The surface this binder covers is part helix and part loop on the target, a protein of the carboxymuconolactone decarboxylase family from Hyphomicrobiales; the sequence shown may be only one domain of it. Greasy side chains and small alanines lie beside charged ones, so a binder has to satisfy both kinds of neighbor. The binder is a nanobody, a single antibody domain that makes contact mostly through three loops, CDR1, CDR2 and CDR3. Every structure and every effect on binding described here is computed by a prediction model, a reasonable guess and not a measurement.

Target sequence: MAIDLDRIPSTYLQDYHPEVGDSFKAMRQAIATGPLDYETCEYIVIASFAQAGFEEPLKIHVTRMLNRGTPIANVKHAVEVTLGATTPLFAVVRALRWIDEAVAENAKA
Starting nanobody: QVQLQESGGGLVQPGGSLRLSCAASGSVDNIYMMGWYRQAPGKQRELVAAITDDGWALYADSVKGRFTISRDNAKNTVYLQMNSLKPEDTAVYYCTAVLDRKLHLYWGQGTQVTVSS

In silico complex, binder last:
């Protein structure tokens, strides 16, 4: 299923309950003012979704990274990095296949 | 940069089979994913199947169990075996490729598949 970046959970919440949804977006923007660059922060977030087994948010963030020109191999490697620490083999492989799915579902001419 | 050439389309009766092929040429170092989309008259293009360079395949729900995608990396060629064809499978089928550097599809010219009595 293709990811519609205009119809993700945070935009639903902004439409349904703007005070909460706008506050969530503002909080995410504030986090981005820290010392790590955008790609580093996103690799950490994607690896966390992989460990937790959160398919939809993983695919949303992966799609954003790829649309910005991040190599597919870098996104996969961010997931692999956690193998042997806290993420078991099956969850790493599952997330790698979710990345393949995101590419197949969201690549555009 | 990358050219894709489809073959194997045609007219077939319901329940029949076709095998599509697509060869990539040009700047074809490390094609990460190859696949097939289709577009029926009056509808949007939709993903049918895709296969990664390490052989992992995915399928649209509407074709699972009936279609099989495969790939020959040495020839940069992808195949779609279509069995148990239905009138609903009638469409132009487009070969696609994704290189490993960006989320961008390269497209073939398309091949017509028509399933009709």
């Amino acid at each position: 299923m293709a990811i519609d970046l205009d119809r993700i959970p945070s935009t639903y919440l902004q439409d349904y309950h703007p005070e909460v949804g706008d506050s969530f977006k503002a909080m995410r923007q504030a986090i981005a003012t820290g010392p790590l660059d955008y790609e580093t922060c996103e690799y950490i977030v994607i690896a966390s979704f992989a460990q937790a087994g959160f398919e939809e948010p993983l695919k949303i963030h992966v799609t954003r990274m790829l649309n910005r020109g991040t190599p597919i191999a870098n996104v996969k490697h961010a997931v692999e990095v956690t193998l042997g620490a806290t993420t078991p083999l099956f969850a790493v492989v599952r997330a790698l296949r979710w990345i393949d799915e995101a590419v197949a579902e969201n690549a555009k001419a | 940069q990358v050219q894709l050439q489809e073959s194997g389309g045609g007219l077939v009766q319901p329940g029949g089979s076709l095998r599509l092929s697509c060869a990539a040429s040009g700047s074809v170092d490390n094609i990460y994913m190859m696949g097939w989309y289709r577009q029926a008259p009056g509808k949007q293009r939709e993903l049918v199947a895709a296969i990664t360079d390490d052989g992992w395949a995915l399928y649209a729900d509407s074709v699972k169990g009936r279609f099989t995608i495969s790939r020959d990396n040495a020839k940069n060629t992808v195949y779609l075996q279509m069995n148990s064809l239905k009138p609903e499978d009638t469409a132009v089928y487009y070969c696609t490729a994704v290189l490993d550097r960006k989320l961008h599809l390269y497209w073939g010219q398309g091949t017509q598949v028509t399933v009709s009595s």

Residues are numbered straight along each chain, not by an antibody scheme. Both chains have a D100, so the text always says whose is meant.

In the starting model, CDR1 places Y32 and M33 against target I72, D100, V103 and A104. CDR2 brings D54, which forms a salt bridge with target R97, and W56, which lies over target R97, D100 and E101. CDR3 reaches L66, V103 and the target's tail, from N106 to A109. Each design below changes one or two residues of the template, the best design so far.

Problem: The first design carries two substitutions, Y32W in CDR1 and D100L in CDR3. In the template, Y32 packs against target I72 and V103 and hydrogen-bonds to target D100, while the binder's D100 only grazes target P71 and I72. What happens when both become large and greasy?

Solution: The design is a far poorer predicted binder, and the model no longer settles on a way of docking it, so there are no new contacts to read. Tryptophan is bulkier than tyrosine and lacks its hydroxyl, which may be part of the trouble, but the pair can't be separated here. The template stays as it was.

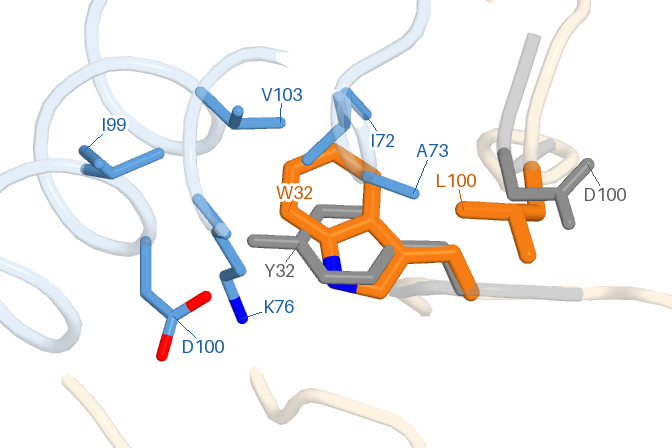
Y32W and D100L, laid onto the earlier design's pose, near target I72, A73, K76, I99, D100 and V103, with old side chains gray, new ones orange and target residues blue. Here and below, any dashes link polar atoms that lie close in one sampled model; some don't hold up in repeat predictions, and the text doesn't count them.

Problem: In CDR2, T52 packs against target D100. The substitution T52S keeps the hydroxyl and removes a methyl group. Is that methyl worth anything?

Solution: Predicted affinity falls. S52 now makes only slight contact with target D100, and the likely reason is simply that the smaller side chain fills less space. T52 remains in the template.

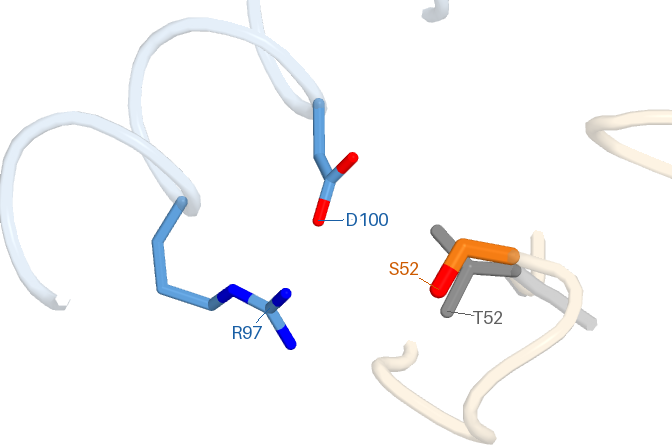
T52S beside target R97 and D100.

Problem: R101, in CDR3, lies at the rim of the interface, just brushing target G69, T70 and P71. R101N swaps a long, positively charged side chain for a shorter, neutral one. Does the interface notice?

Solution: Hardly: the design is predicted to bind about as tightly as before. N101 brushes target P71 and I72 just as lightly. A residue with so little contact probably has little to lose. The template keeps R101.

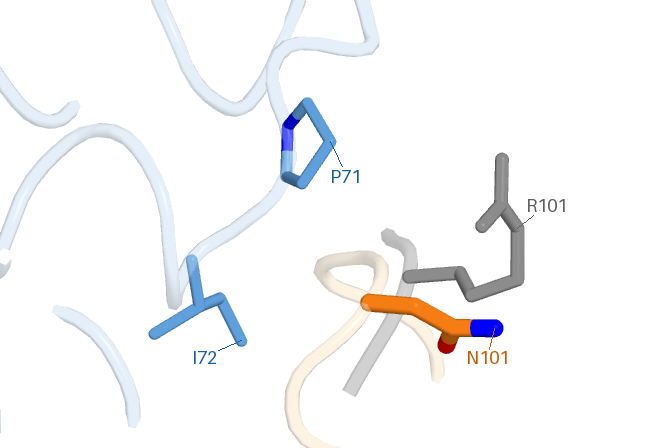
R101N beside target P71 and I72.

Problem: Further along CDR3, L103 packs against target L66, V103, N106 and A107. L103S replaces this greasy side chain with a small, polar one. Is the lost packing missed?

Solution: This is a better predicted binder, and L103S enters the template. The side chain of S103 hydrogen-bonds to the backbone of target L66 and packs against L66 and G69. Nearby, Y37 gains packing on target A107, while L58 loses its packing on A104 and L105 loses both its packing on A107 and its backbone-to-backbone hydrogen bond with K108. A small polar side chain seems to suit this spot better than a bulky greasy one, even at the price of those contacts.

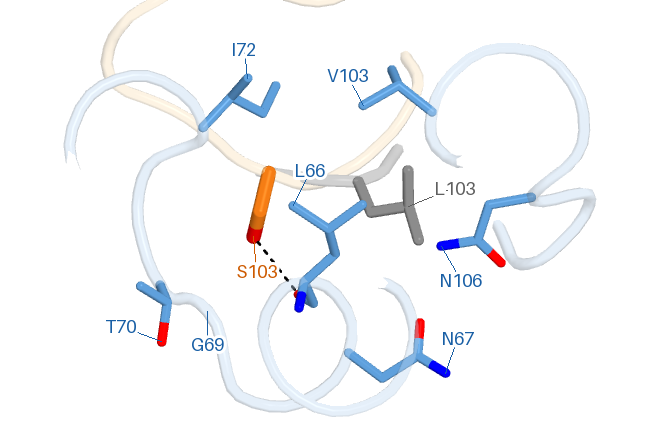
L103S among target L66, N67, G69, T70, I72, V103 and N106.

Problem: Two CDR2 substitutions come together, A50P and T52L. A50 barely reaches target A104; T52 packs against target D100. Can this strand take a rigid proline and a larger greasy residue?

Solution: The design is predicted to bind far more weakly, with no dependable docked arrangement. Proline restricts the backbone and leucine adds bulk next to an acid; either could be at fault, and the design doesn't say which. Both substitutions are dropped.

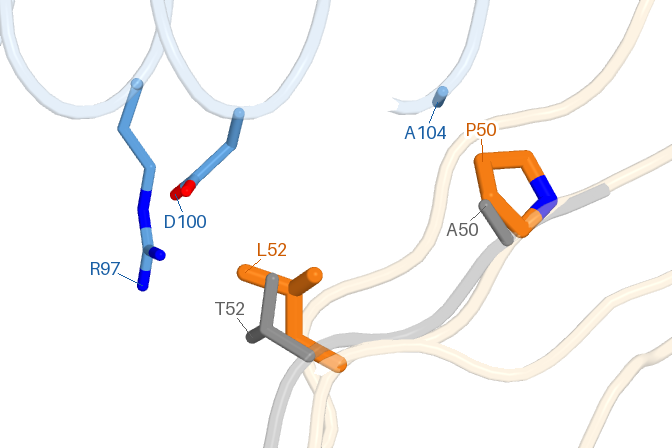
A50P and T52L near target R97, D100 and A104.

Problem: Y32W returns, now with L105E in CDR3. In the current template, Y32 packs against target I72, K76, D100 and V103 and hydrogen-bonds to D100. L105 makes only light contact with target N106 and K108. How does this pair fare?

Solution: Much worse: predicted affinity drops steeply, and again the model finds no pose it trusts. Y32W is present in both designs that carry a tryptophan here and fail, which casts suspicion on it, though it has never been tried alone. The template is unchanged.

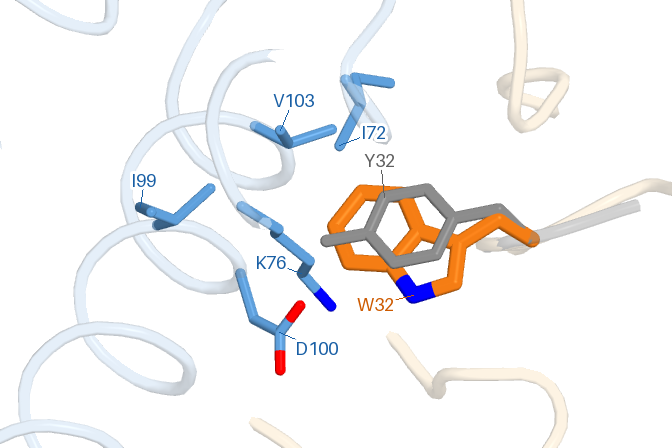
Y32W, laid onto the earlier design's pose, near target I72, K76, I99, D100 and V103.

Problem: M33 in CDR1 packs against target D100, V103 and A104. M33K puts a positive charge there, close to an acid but also to two greasy residues. Which neighbor matters more?

Solution: The substitution is predicted to weaken binding severely, and the docked pose is lost. Since M33K stands alone, the effect belongs to it. A charge probably pays too much for leaving water in a packed, partly greasy spot, and the nearby acid doesn't appear to make up for it. M33 stays.

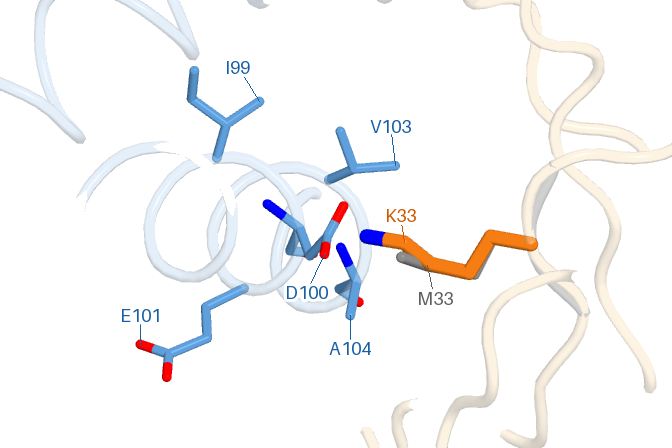
M33K, laid onto the earlier design's pose, near target I99, D100, E101, V103 and A104.

Problem: Back at T52, which packs against target D100, T52N offers a polar side chain that is able to hydrogen-bond. Would a hydrogen bond to that acid help?

Solution: The bond forms in the model, yet this is a poorer predicted binder. N52 hydrogen-bonds to target D100, Y32 gains a hydrogen bond to K76 in place of its packing there, and L105 packs on A107. Against that, D54 loses its salt bridge with target R97 and S103 its packing on G69. The lost salt bridge may outweigh the new bonds. T52 is kept.

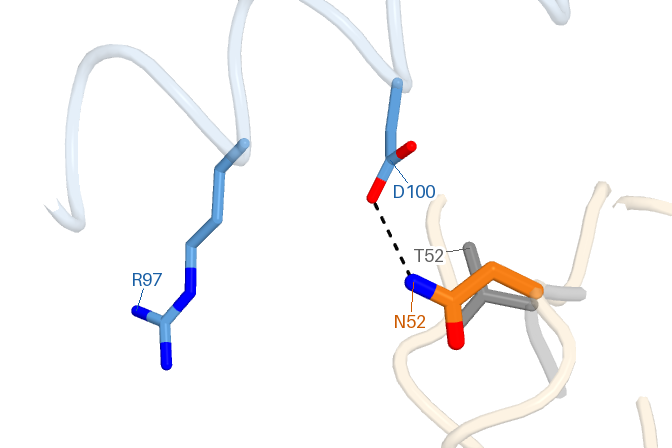
T52N beside target R97 and D100.

Problem: The next design pairs T52V in CDR2 with D100I in CDR3. T52 packs against target D100, and the binder's D100 only skims target I72 and A73. Both substitutions trade polarity for grease. What is the result?

Solution: Predicted affinity rises by a wide margin, and both substitutions join the template. V52 still packs against target D100. I100 packs on target I72 and A73, and its backbone hydrogen-bonds to theirs; K102 adds a backbone-to-backbone hydrogen bond with I72. H104 now packs on A109 and W107 on A107, while Y32 gives up its packing on K76 and S103 its hydrogen bond to L66. A greasy residue probably suits I72 and A73 better than a charged one, but the pair shares the credit.

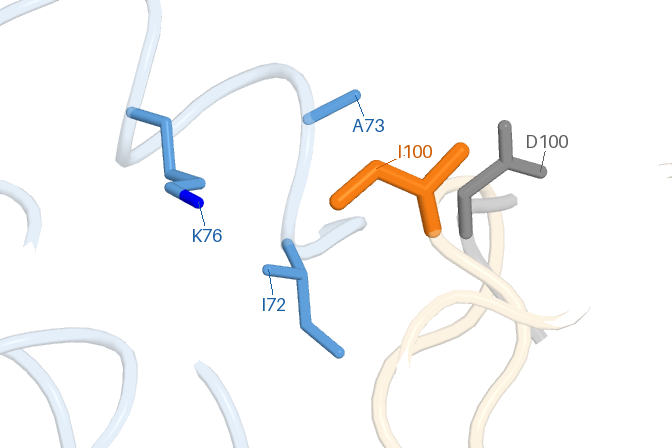
D100I beside target I72, A73 and K76.

Problem: In the new template S103 packs against target L66 and G69. S103L restores the original leucine in this changed setting. Does it fit now?

Solution: It is predicted to bind far more weakly. L103 packs on target L66, V103 and A107, and L105 gains packing on A107, but Y37 loses its packing on A107 and its hydrogen bonds to the backbone of E105 and A107. The larger side chain may be crowding out those Y37 contacts. S103 holds its place in the template.

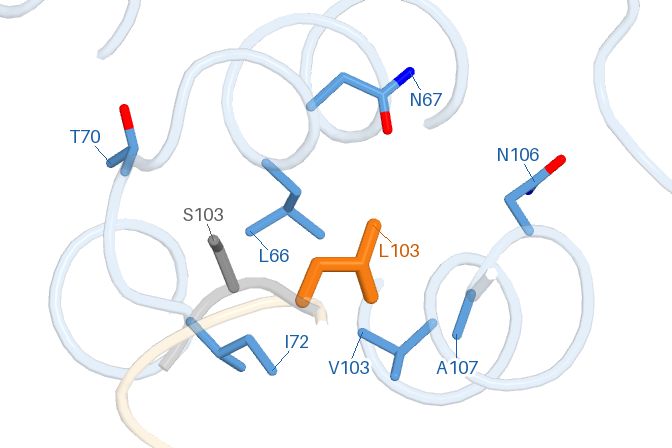
S103L among target L66, N67, T70, I72, V103, N106 and A107.

Problem: Two mild CDR3 substitutions follow, I100L and L105V. I100 packs on target I72 and A73 and pairs with them through its backbone; L105 barely meets target V103, N106 and A109. Does the exact shape of the greasy side chain matter?

Solution: Not noticeably, as predicted affinity stays about level. L100 keeps every contact I100 had, and V105 packs on target A107. Y32 regains packing on K76 and W107 packs on A109, while Y37 loses a hydrogen bond to the backbone of A107 and H104 its packing on A109. Similar size and greasiness plausibly explain the even result. The template keeps I100 and L105.

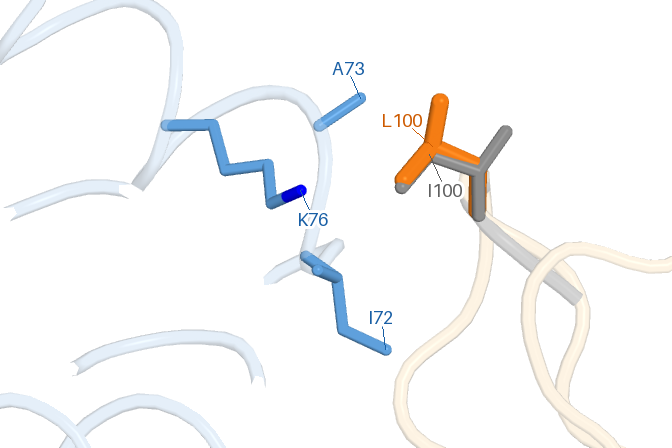
I100L beside target I72, A73 and K76.

Problem: V52 packs against target D100. V52I adds a single carbon. Is there room for it?

Solution: The design is a poorer predicted binder. I52 still packs on target D100 and no other contact changes, so the contacts don't explain the loss; a slightly tight fit is one possibility. V52 remains.

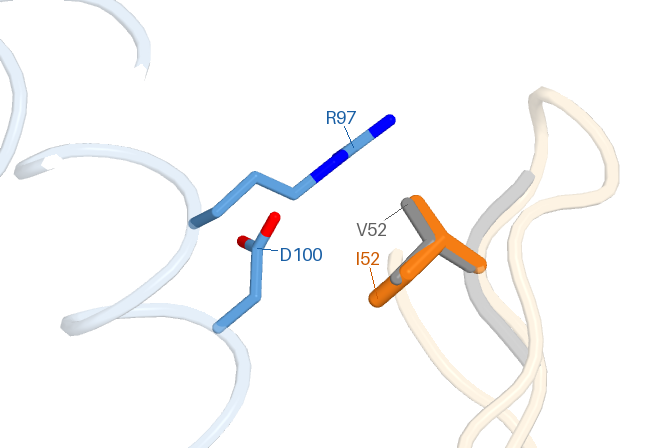
V52I beside target R97 and D100.

Problem: V52T brings back the starting residue at 52, alongside S103K in CDR3. V52 packs against target D100, and S103 against target L66 and G69. What does the combination do?

Solution: It is predicted to weaken binding greatly. T52 still packs on target D100, and K103 packs on L66 but no longer on G69. Y32 gains packing on K76 and L105 on A107, while K102 loses its backbone hydrogen bond with I72 and H104 its packing on A109. A long, charged side chain may disturb this part of CDR3, though V52T could share the blame. Neither substitution is kept.

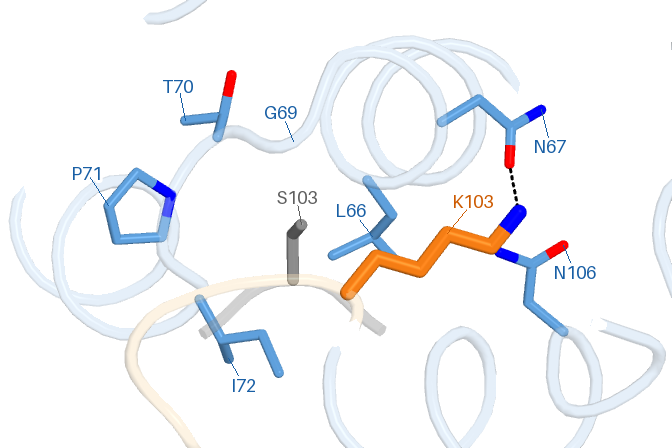
S103K among target L66, N67, G69, T70, P71, I72 and N106.

Problem: S103R tests a long, positively charged side chain by itself at the position where S103 packs against target L66 and G69. Is the outcome any different?

Solution: No, predicted affinity again falls sharply, this time with a single substitution to account for it. R103 packs on target G69 but not L66. As with lysine, L105 gains packing on A107, while K102 loses its backbone bond to I72 and H104 its packing on A109. Size and charge both seem unwelcome here. S103 stays.

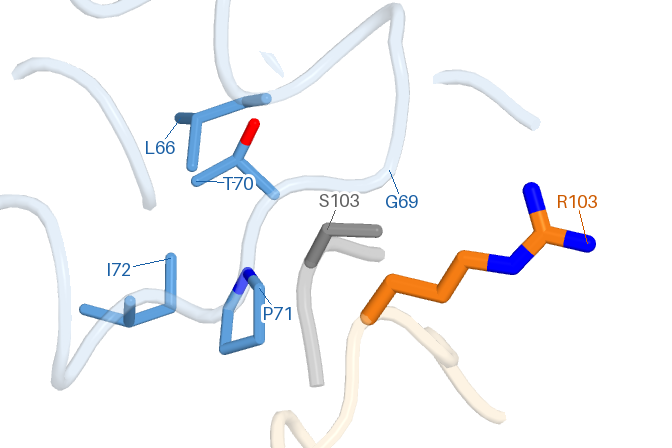
S103R among target L66, G69, T70, P71 and I72.

Problem: M33R in CDR1 is joined by L105H in CDR3. M33 packs against target D100, V103 and A104, and L105 touches target V103, N106 and A109 only lightly. Can arginine do what M33 does?

Solution: This is a far poorer predicted binder, without a reliable pose. The result agrees with M33K, and a charge in the same packed spot is the likely cause, but L105H isn't tested separately. The template doesn't change.

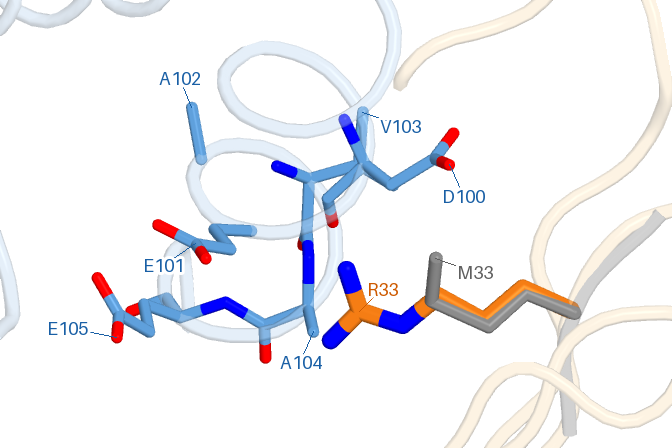
M33R, laid onto the earlier design's pose, near target D100, E101, A102, V103, A104 and E105.

Problem: W56R in CDR2 comes with S103L in CDR3. W56 lies against target R97, D100 and E101; S103 packs on target L66 and G69. Would arginine serve beside two acids?

Solution: The design is predicted to bind much more weakly, and its docking can't be pinned down. S103L alone already costs a great deal, so the share due to W56R is unknown. Arginine might be drawn to the acids, but it would also sit near the like charge of R97. W56 and S103 are retained.

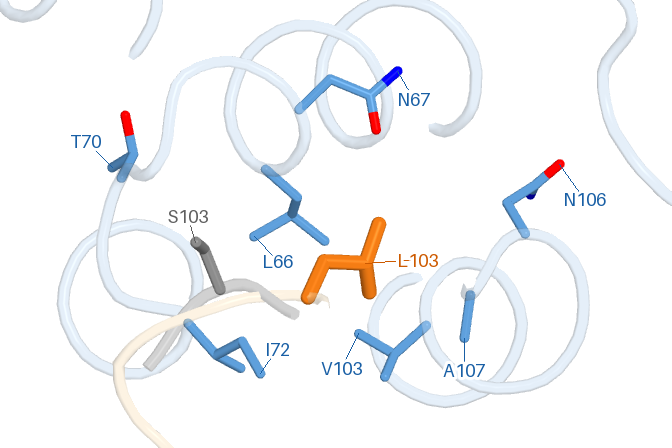
S103L among target L66, N67, T70, I72, V103, N106 and A107.

Problem: L58I in CDR2 is combined with L105V in CDR3. L58 packs against target E101, and L105 has only faint contact with target V103, N106 and A109. How much do these small reshapings count for?

Solution: Very little, for predicted affinity is about the same. I58 packs on target D100 as well as E101, while V105 has no lasting contact. Y32 gains packing on K76 and H104 loses its packing on A109. Both swaps preserve greasiness at nearly the same size, which probably explains the small effect. The template keeps L58 and L105.

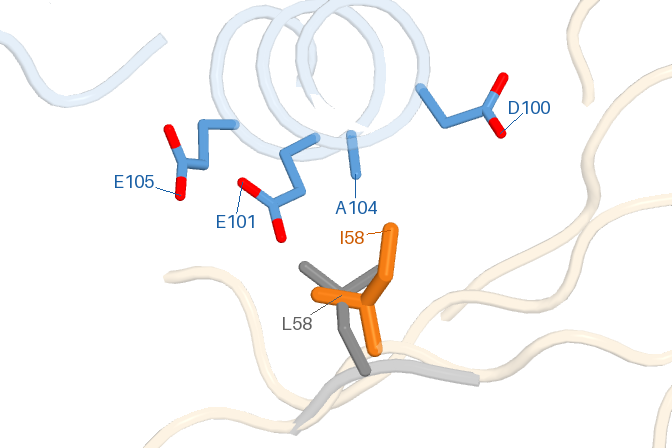
L58I among target D100, E101, A104 and E105.

Problem: Y32R in CDR1 is paired with S103N in CDR3. Y32 packs against target I72, D100 and V103 and hydrogen-bonds to D100; S103 packs on target L66 and G69. Can a positive charge replace the aromatic ring?

Solution: Predicted affinity collapses, and no trustworthy pose emerges. Arginine can be attracted to an acid but lacks the tyrosine ring that packs on I72 and V103, a plausible reason for the loss. S103N may contribute too. Both substitutions are left out.

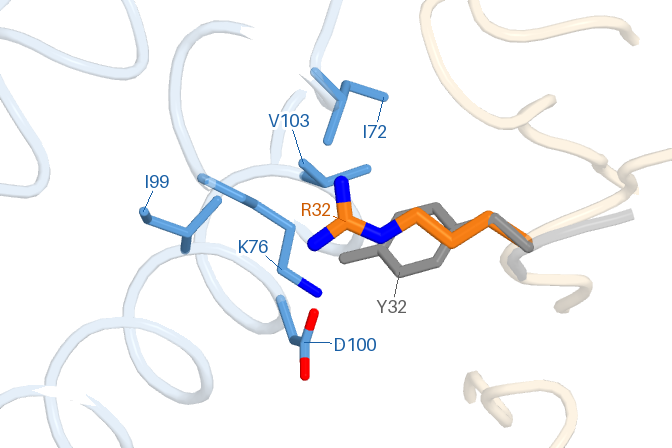
Y32R, laid onto the earlier design's pose, near target I72, K76, I99, D100 and V103.

The best design is therefore the template that carries L103S, T52V and D100I, and it is a far better predicted binder than the starting nanobody.

Final nanobody: QVQLQESGGGLVQPGGSLRLSCAASGSVDNIYMMGWYRQAPGKQRELVAAIVDDGWALYADSVKGRFTISRDNAKNTVYLQMNSLKPEDTAVYYCTAVLIRKSHLYWGQGTQVTVSS

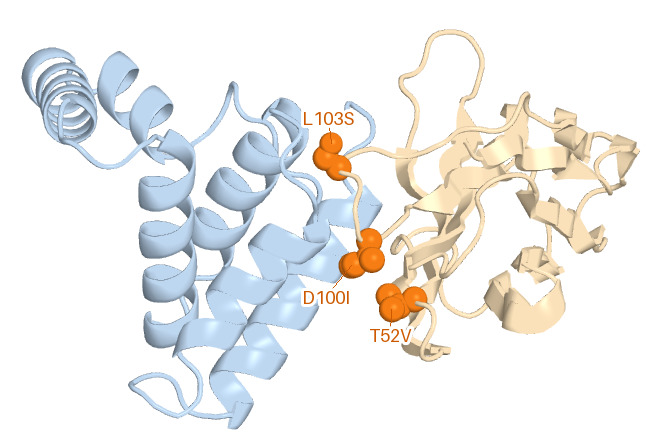
The whole final complex, with the target pale blue, the binder pale orange and the side chains that differ from the start shown as orange spheres.

What does this target want from a binder? The predictions favor a core built on CDR1, with tyrosine at 32 and an uncharged, greasy methionine at 33, set against target I72, D100, V103 and A104. Lysine at 33 is harmful by itself, and arginine fails there in company. Tryptophan and arginine at 32 fail too, but always beside a second substitution, so that lesson is less certain.

At 52, next to target D100, a compact side chain is favored. Valine is in the best design, though it arrived together with D100I; isoleucine is worse than valine, and serine and asparagine are worse than threonine. Nearby, D54 pairs with target R97 and W56 covers R97, D100 and E101. Both look worth keeping, although neither has been tested alone.

In CDR3, the predictions favor a greasy residue at 100, facing target I72 and A73, where isoleucine and leucine appear interchangeable. Position 103 wants something small: serine beats leucine in two different templates, arginine is strongly unfavorable, and lysine fares badly in company. Positions 101 and 105 have light contacts and tolerate mild changes, which makes them poor places to look for large gains.

The things to avoid are charge at 33, bulk at 103, and trust in a single new contact. Asparagine at 52 gains a hydrogen bond and still loses predicted affinity, so a substitution is best judged by what the whole interface keeps.